The target is a bacterial protein containing a large polyvalent protein-associated domain. The site is a largely helical surface that mixes exposed methionines and aromatic rings with charged side chains, next to a basic loop. The binder is an antibody Fv. All structures and outcomes here are computed, so every statement about binding is a prediction from a modeled interface and not a measurement.

Target sequence: MFGAYKTKANKITGITWAEIGKKAMMHFKIIAARTKRRPYVRSAYFRKEKIFLELFWHHLYEKQNVRDKARRAKYFLCAIELIEHSRIAPTVKENPNRHGEMLYRFFGTAANGDAFVVQIKEVKRTGEKWLMSVFPKE

Starting design: VH: EVQLVQSGAEVKKPGSSVKVSCKASGYTFTDYDMHWVRQAPGQGLEWIGEISPELGLTKYNQKFKDRATLTVDKSTSTAYMELSSLRSEDTAVYYCARNYDEPFLRVFGVWGQGTLVTVSS VL: DIQMTQSPSSVSASVGDRVTITCKASQSISSFLAWYQQKPGKSPKLLIYKAKILASGVPSRFSDSGSGTDFTLTISSLQPEDFATYFCQQYFSLPLTFGGGTKVEIK

The predicted pose of the binder on its target:
């Protein structure tokens, strides 16, 4: 029903959370250096609207399972490319756990063929959009 | 044991510059950001900026952007904060501080002992 | 910039008292708030981060509640070593900003 964006980017390489997280964080810091305030990228689907990135990192660091953190962080570059370039429509629903929020799920395929999901949160009152999560699709 | 040891107190004249050092030990220097925070006598805390040592990437509080320069020397695990065009209101204790737990979390669990900079004519 | 407003500016209390300090952000910071304790002539000490999590070695009498804009630090039973100045800090966005401080003094 919904298409998937095929990235040119590959998954970040590494074995441990320490290794993969450090590489992903380095890429994030390069992006953050381009902005004066809150780090963002502009979405192709949302007509160049800002998608703020720091919430993803806050949520990622809250997770207890280091394997889960590593698996998600491997897709960071793929997620950024998808946000910046994909015009493929996401699925949309209201956040069942938070009144006043919309959840957008974008589907992607990394260069090696592995499927992933990018979830963007919108705060309905302000229209602000945040990268909420990135995870492999089974 | 994680430690941050700062250079000693300084007395400066208005219009001059000061460079405060912060030597880190007990952890991998390039894994964590270094922050600089100041506290004027009897006052609250004010964030000056951060530096990411691996690539030398900096972010500054806009208030200090034109006067503060943050640098690192990876070979000695030392961070530096230089403040130019000093004024009397720059009189403060200057702290270096490192992220507490994870590299991204901008909360400060390790602080230097502080460096008093006094600016007077 | 996100402004952090702390109240009260000072409080006089006795050992054993329950002390409550409030911190208000000028816009939502979710749960990205930290609390610090500072004694005269010393560097600040981290007490709580993520508006809920005690830093290592911090006694359980320290707690925090709140999210969004309104946060409260509570000391459930004040001890002699707790007479100090307390600061909140937001780390939701740059620049990082601190509350003005609350001095907890012996009554």
């Amino acid at each position: 029903m919904f298409g998937a964006y095929k990235t040119k980017a590959n998954k970040i390489t590494g074995i441990t959370w320490a290794e993969i997280g450090k590489k992903a964080m380095m890429h994030f810091k390069i992006i953050a250096a381009r902005t004066k305030r809150r780090p963002y990228v502009r979405s192709a689907y949302f007509r160049k609207e800002k998608i703020f990135l720091e919430l993803f990192w806050h949520h990622l660091y809250e997770k207890q399972n280091v394997r889960d953190k590593a698996r998600r962080a491997k897709y960071f570059l793929c997620a950024i490319e998808l946000i910046e370039h994909s015009r493929i429509a996401p699925t949309v629903k209201e956040n069942p756990n938070r009144h006043g929020e919309m959840l957008y799920r974008f589907f992607g395929t990394a260069a090696n063929g592995d499927a992933f999901v990018v979830q963007i949160k919108e705060v309905k009152r302000t229209g602000e959009k945040w990268l909420m999560s990135v995870f492999p699709k089974e | 044991e994680v430690q941050l040891v700062q250079s000693g107190a300084e007395v400066k004249k208005p219009g001059s510059s000061v460079k405060v050092s912060c030597k880190a030990s007990g952890y991998t220097f390039t894994d964590y950001d270094m922050h600089w925070v100041r506290q004027a006598p009897g006052q609250g805390l004010e964030w000056i900026g951060e530096i990411s040592p691996e690539l030398g990437l900096t972010k500054y509080n806009q208030k200090f952007k034109d006067r503060a320069t943050l640098t690192v020397d990876k070979s000695t695990s030392t961070a530096y904060m230089e403040l130019s065009s000093l004024r009397s209101e720059d009189t403060a204790v200057y702290y270096c501080a490192r992220n507490y737990d994870e590299p991204f979390l901008r909360v400060f669990g390790v602080w230097g002992q502080g460096t008093l900079v006094t600016v007077s004519s | 910039d996100i402004q952090m407003t702390q109240s009260p500016s000072s409080v006089s209390a006795s050992v054993g008292d329950r002390v409550t300090i409030t911190c208000k952000a000028s816009q939502s910071i979710s749960s990205f708030l930290a609390w610090y304790q500072q004694k005269p002539g010393k560097s600040p000490k981290l007490l709580i981060y993520k508006a809920k999590i005690l830093a290592s070695g911090v006694p359980s009498r320290f707690s925090d509640s709140g999210s969004g804009t309104d946060f409260t630090l509570t000391i459930s039973s004040l001890q002699p070593e707790d007479f100090a100045t307390y600061f909140c800090q937001q780390y939701f966005s740059l620049p990082l900003t601190f509350g003005g401080g609350t001095k907890v003094e012996i009554k």

Binder residues carry H: for the heavy chain or L: for the light chain, and target residues have no prefix. Numbering runs sequentially along each chain and follows no antibody scheme.

In the starting design, the first incumbent, H:Phe104 of CDR-H3 lies against Met25, Phe28, Trp57, His58 and Tyr61. CDR-H2 covers the helix from Met26 to Ala33, while light-chain aromatics meet His58 and Trp130. Salt bridges include H:Asp31 with Lys22, H:Asp33 with Lys29, H:Arg106 with the target's Glu54, and L:Asp1 with Arg37.

The first variant changes H:Lys59 to Asn in CDR-H2, and in the prediction it looks like a step backward. The lysine rests on Ala32 and hydrogen-bonds to the backbone of Ala32 and Thr35, where the helix gives way to the loop. Asparagine keeps no lasting contact, and H:Leu55 also loses its packing against Ile30. A helix end exposes carbonyl oxygens that suit a long, positive donor, and asparagine is probably too short to reach them. The lysine stays.

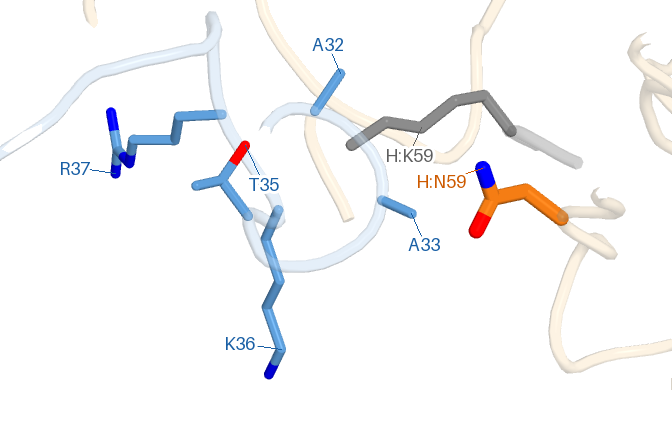
H:Lys59 to Asn near Ala32, Thr35 and Arg37, with the old side chain in gray, the new one in orange and target residues in blue. Dashes in these pictures mark polar contacts in a single prediction; the text goes by what most predictions agree on, which may be fewer bonds.

Once H:Gly109 to Ala is made in CDR-H3, binding is expected to stay level with the incumbent. Neither residue engages the target consistently. H:Lys59 picks up hydrogen bonds to Thr35 and the Arg37 backbone, without any evident benefit. The added methyl seems tolerated, but the edit is not carried forward.

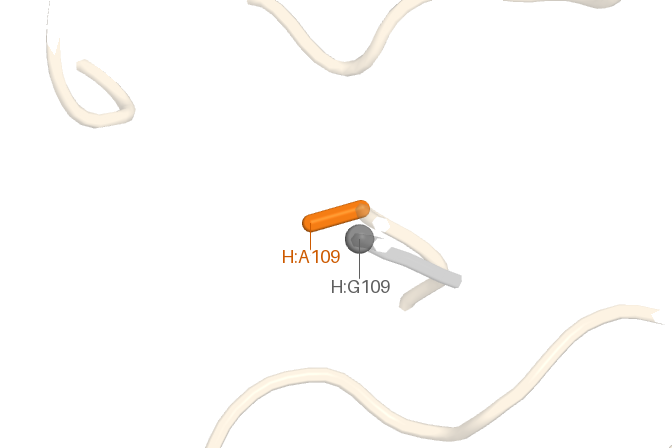
H:Gly109 to Ala, with no target residue near enough to be drawn.

If the edit H:Phe104 to Trp is made, predicted binding is about the same. The indole keeps the phenyl ring's partners and extends to the target's Glu54. Elsewhere, H:Ser52 settles against Lys29 and H:Lys59 adds a hydrogen bond to Thr35. This patch apparently accepts either aromatic, and phenylalanine may already cover the useful nonpolar surface. Phenylalanine is retained.

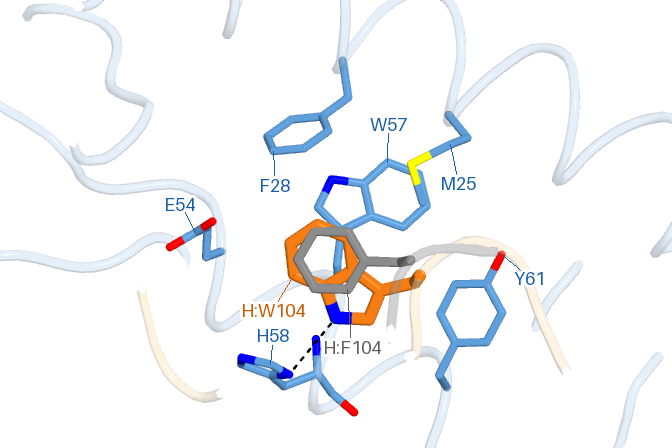
H:Phe104 to Trp among the target's Met25, Phe28, Glu54, Trp57, His58 and Tyr61.

The model suggests that L:Tyr91 to Leu, in CDR-L3, has little effect on recognition of the target. Tyrosine lies against His58, whereas leucine only grazes it. Neighboring L:Phe92 gains contact with that histidine, which may make up for the missing ring. The incumbent stands.

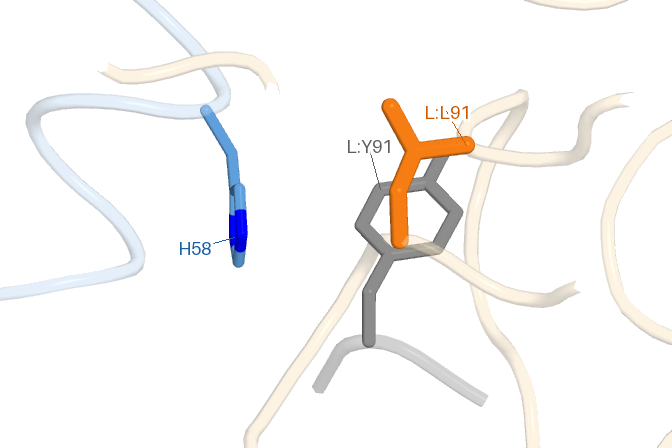
L:Tyr91 to Leu beside His58.

At the same position, L:Tyr91 to Trp looks like a wash in the prediction. Tryptophan meets His58 as tyrosine does, and H:Ser52 gains contact with Lys29. Since a smaller aliphatic residue and a larger aromatic both come out level, the position appears permissive toward hydrophobic side chains. Tyrosine stays.

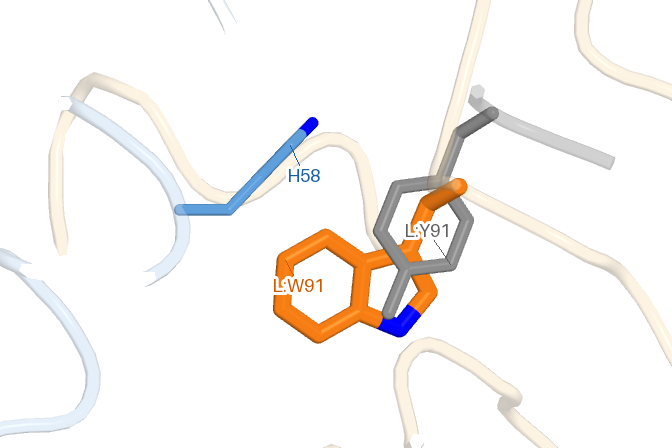
L:Tyr91 to Trp beside His58.

Once H:Asp33 to Tyr, H:Glu54 to Asp and H:Phe104 to Gly are combined, across all three heavy-chain CDRs, binding is expected to fall far below the incumbent's. The original residues respectively pair with Lys29, rest on Met26 and fill the aromatic patch. The variant cannot be placed reliably on the target, so its contacts are unknown. Chemically, it removes a charge, shortens an acid and deletes a well-packed ring. Losing the ring and the salt bridge is a plausible cause, but the edits cannot be judged separately. None is kept.

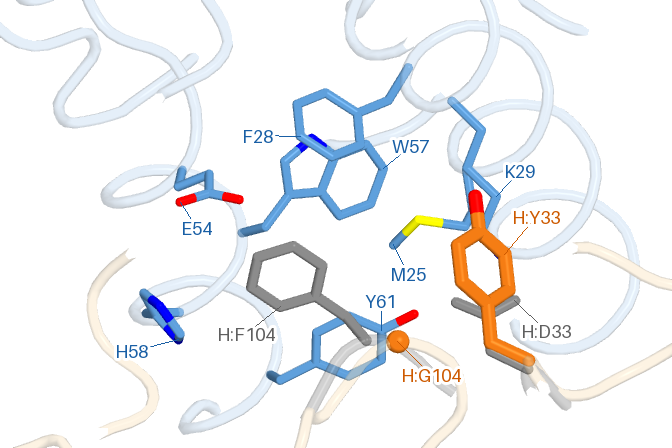
H:Phe104 to Gly and H:Asp33 to Tyr, overlaid on the earlier design's pose, near Met25, Phe28, Lys29, Trp57 and Tyr61.

If L:Lys50 to Asp is made in CDR-L2, binding is predicted to be compromised. The lysine lies along Glu62 and forms a salt bridge with it. The variant's placement is too uncertain to read new contacts from, but an aspartate in the original arrangement would face another acid. Trading attraction for repulsion is a likely explanation, and lysine is retained.

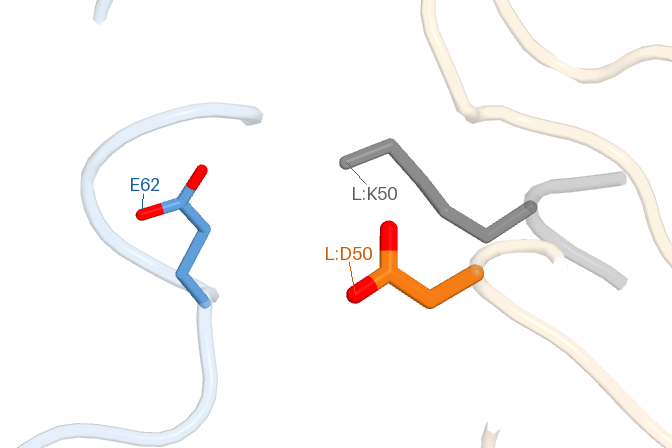
L:Lys50 to Asp with the target's Glu62.

The model suggests that L:Ser30 to Tyr, in CDR-L1, enhances recognition of the target. Serine has no persistent partner, while tyrosine packs against Leu55 and hydrogen-bonds to Lys121. L:Phe92 also gains contact with His58. The larger side chain probably spans a gap that serine cannot, offering a ring for packing and a hydroxyl for polar neighbors. This variant becomes the incumbent.

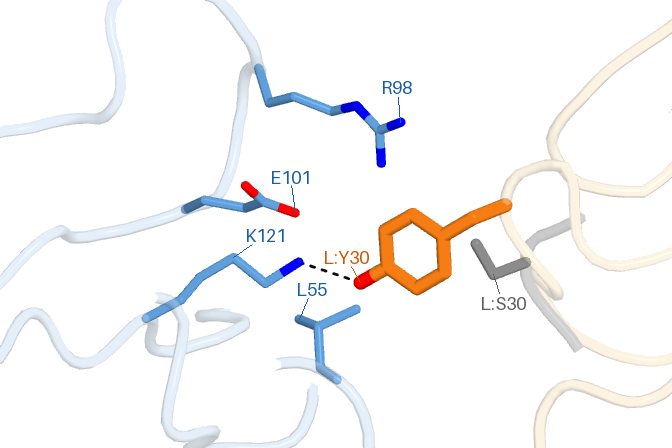
L:Ser30 to Tyr near Leu55, Arg98, Glu101 and Lys121.

On that background, H:Asp101 to Ile in CDR-H3 looks like an improvement in predicted binding. Neither side chain holds a contact with the target, and the changes are all elsewhere. Relative to the incumbent's model, H:Pro103 regains Tyr61, L:Lys50 regains its salt bridge to Glu62, and L:Phe92 meets Arg38. Meanwhile, H:Lys59 stops packing against Ala32, L:Tyr30 loses its bond to Lys121, and L:Phe32 leaves Glu62. Removing the charge may alter how the loop sits, but these mixed shifts do not clearly explain the gain. The edit joins the incumbent.

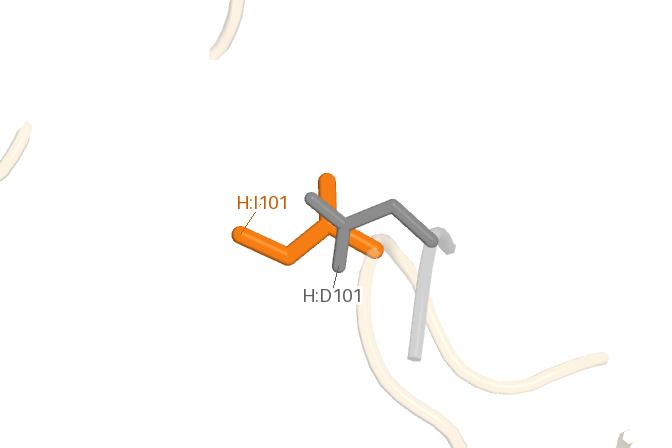
H:Asp101 to Ile, with no target residue near enough to be drawn.

With H:Leu57 to Ile in CDR-H2, binding is expected to remain level with the incumbent. Leucine rests on Lys29, and isoleucine keeps that contact while also reaching Ile30. The two are equal in size and similarly nonpolar, so moving the branch point probably changes little of what is buried. The incumbent is unchanged.

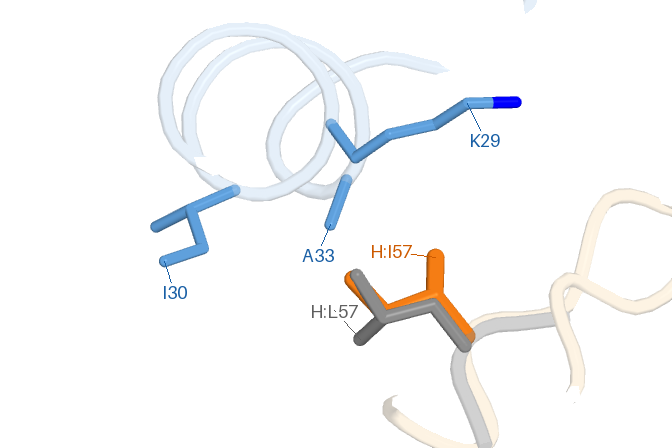
H:Leu57 to Ile beside Lys29, Ile30 and Ala33.

If H:Leu57 to Ile is combined with H:Asn99 to Thr in CDR-H3 and L:Phe92 to Leu in CDR-L3, binding is predicted to improve. H:Ile57 keeps Lys29 and adds Ala33. Neither H:Asn99 nor H:Thr99 has a stable target contact. L:Leu92 holds on to Arg38 but gives up the phenylalanine's contact with Trp130. H:Phe104 also changes partners, gaining Lys29 and leaving the target's Glu54, His58 and Tyr61. Because the isoleucine alone is neutral, the benefit presumably needs one or both of the other edits, though the contacts do not say which. All three are carried forward.

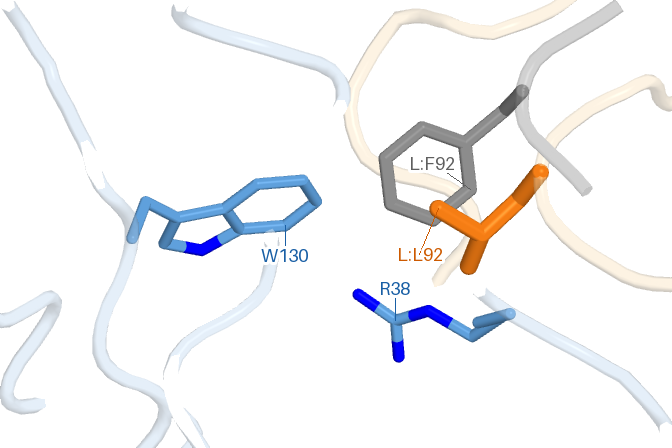
L:Phe92 to Leu beside Arg38 and Trp130.

The model suggests that H:Ser52 to Gly, in CDR-H2, hinders recognition of the target. In the incumbent, this serine both touches Lys29 and hydrogen-bonds to it, and glycine does neither. The small hydroxyl probably helps hold a lysine that the heavy chain surrounds, and glycine may also loosen the loop. Serine stays.

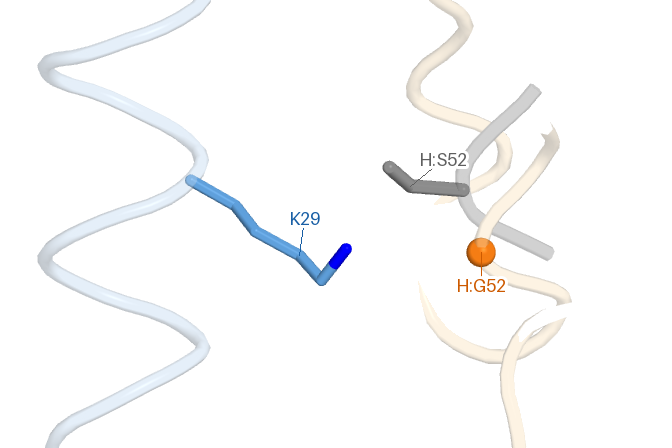
H:Ser52 to Gly beside Lys29.

In the same loop, H:Glu54 to Arg looks like a large step backward in the prediction. The incumbent's glutamate lies against Lys22 and Met26 and forms a salt bridge with the lysine. Arginine preserves the Met26 contact but brings a positive charge close to Lys22. With that packing intact, charge reversal is the most likely cause of the loss. Glutamate is retained.

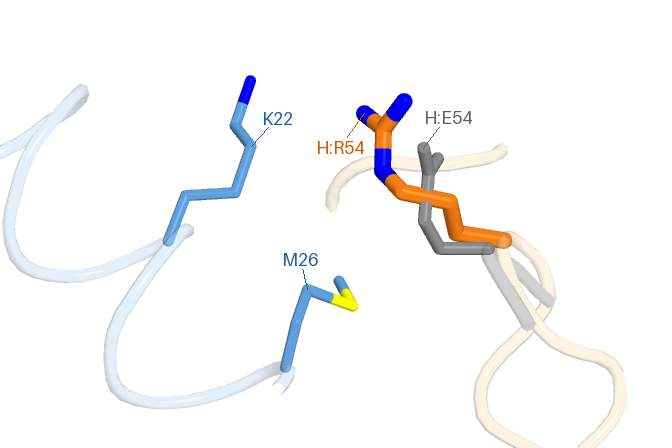
H:Glu54 to Arg near Lys22 and Met26.

Once L:Pro95 to Gln is made in CDR-L3, binding is expected to decrease relative to the incumbent. Proline only brushes Arg37, and glutamine makes similarly marginal contact with Lys36 and Arg37. Elsewhere, H:Glu50 gains a salt bridge to Lys29, H:Gln62 meets Arg37, and the L:Leu94 backbone hydrogen-bonds to the target's Glu54, while H:Phe104 loses Lys29. These changes do not readily account for the decline. Proline may matter because it restrains the shape of the loop, and it stays.

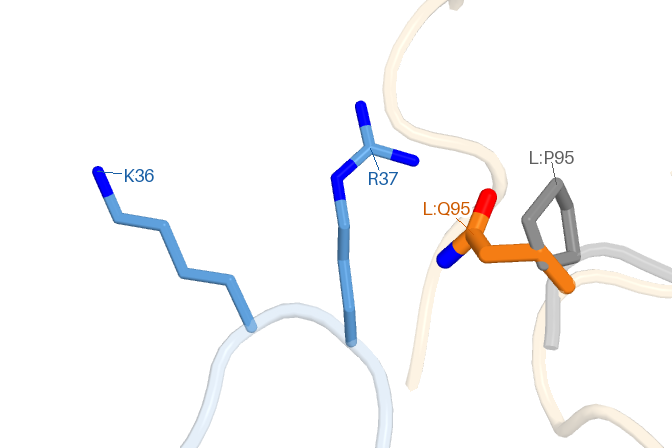
L:Pro95 to Gln near Lys36 and Arg37, with the old binder overlaid on the new pose.

The best design overall carries H:Leu57 to Ile, H:Asn99 to Thr, H:Asp101 to Ile, L:Ser30 to Tyr and L:Phe92 to Leu. It is predicted to bind far better than the starting design, and its interface is modeled with confidence.

Final design: VH: EVQLVQSGAEVKKPGSSVKVSCKASGYTFTDYDMHWVRQAPGQGLEWIGEISPELGITKYNQKFKDRATLTVDKSTSTAYMELSSLRSEDTAVYYCARTYIEPFLRVFGVWGQGTLVTVSS VL: DIQMTQSPSSVSASVGDRVTITCKASQSIYSFLAWYQQKPGKSPKLLIYKAKILASGVPSRFSDSGSGTDFTLTISSLQPEDFATYFCQQYLSLPLTFGGGTKVEIK

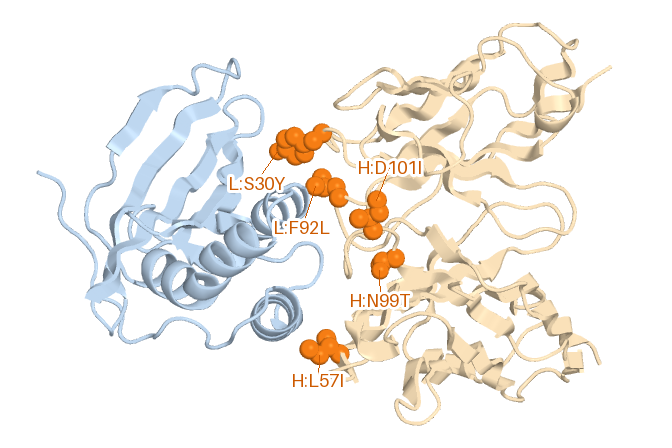
The whole final complex, with the target in pale blue, the binder in pale orange and side chains that differ from the start as orange spheres.

For this target, the predictions favor a hydrophobic center surrounded by matched charges. The center is an aromatic at H:104, either phenylalanine or tryptophan, which in the final model lies against Met25, Phe28, Lys29 and Trp57. Aliphatic residues at H:55 and H:57 cover the adjoining helix surface. Around them, the predictions favor glutamate at H:54 facing Lys22, serine at H:52 bonding to Lys29, lysine at H:59 reaching the backbone at the helix end, and lysine at L:50 facing Glu62. The salt bridges from H:Asp31, H:Asp33, H:Arg106 and L:Asp1 are also present in the final model, though none is tested alone.

At the edge, tyrosine is favored over serine at L:30. Its exact partners are less certain, since in the final model it packs against Val123, Thr126 and Trp130 and hydrogen-bonds to Thr126 and Glu128. Positions with little direct contact also count: isoleucine is favored over aspartate at H:101 and proline over glutamine at L:95, while H:Thr99 and L:Leu92 are supported only together with H:Ile57. Larger rings at H:104 or L:91 bring no predicted gain. The changes to avoid are placing like charges opposite Lys22 or Glu62, shortening the hydrogen-bonding side chains at H:52 or H:59, and, more tentatively, stripping out the central aromatic along with the acid that pairs with Lys29.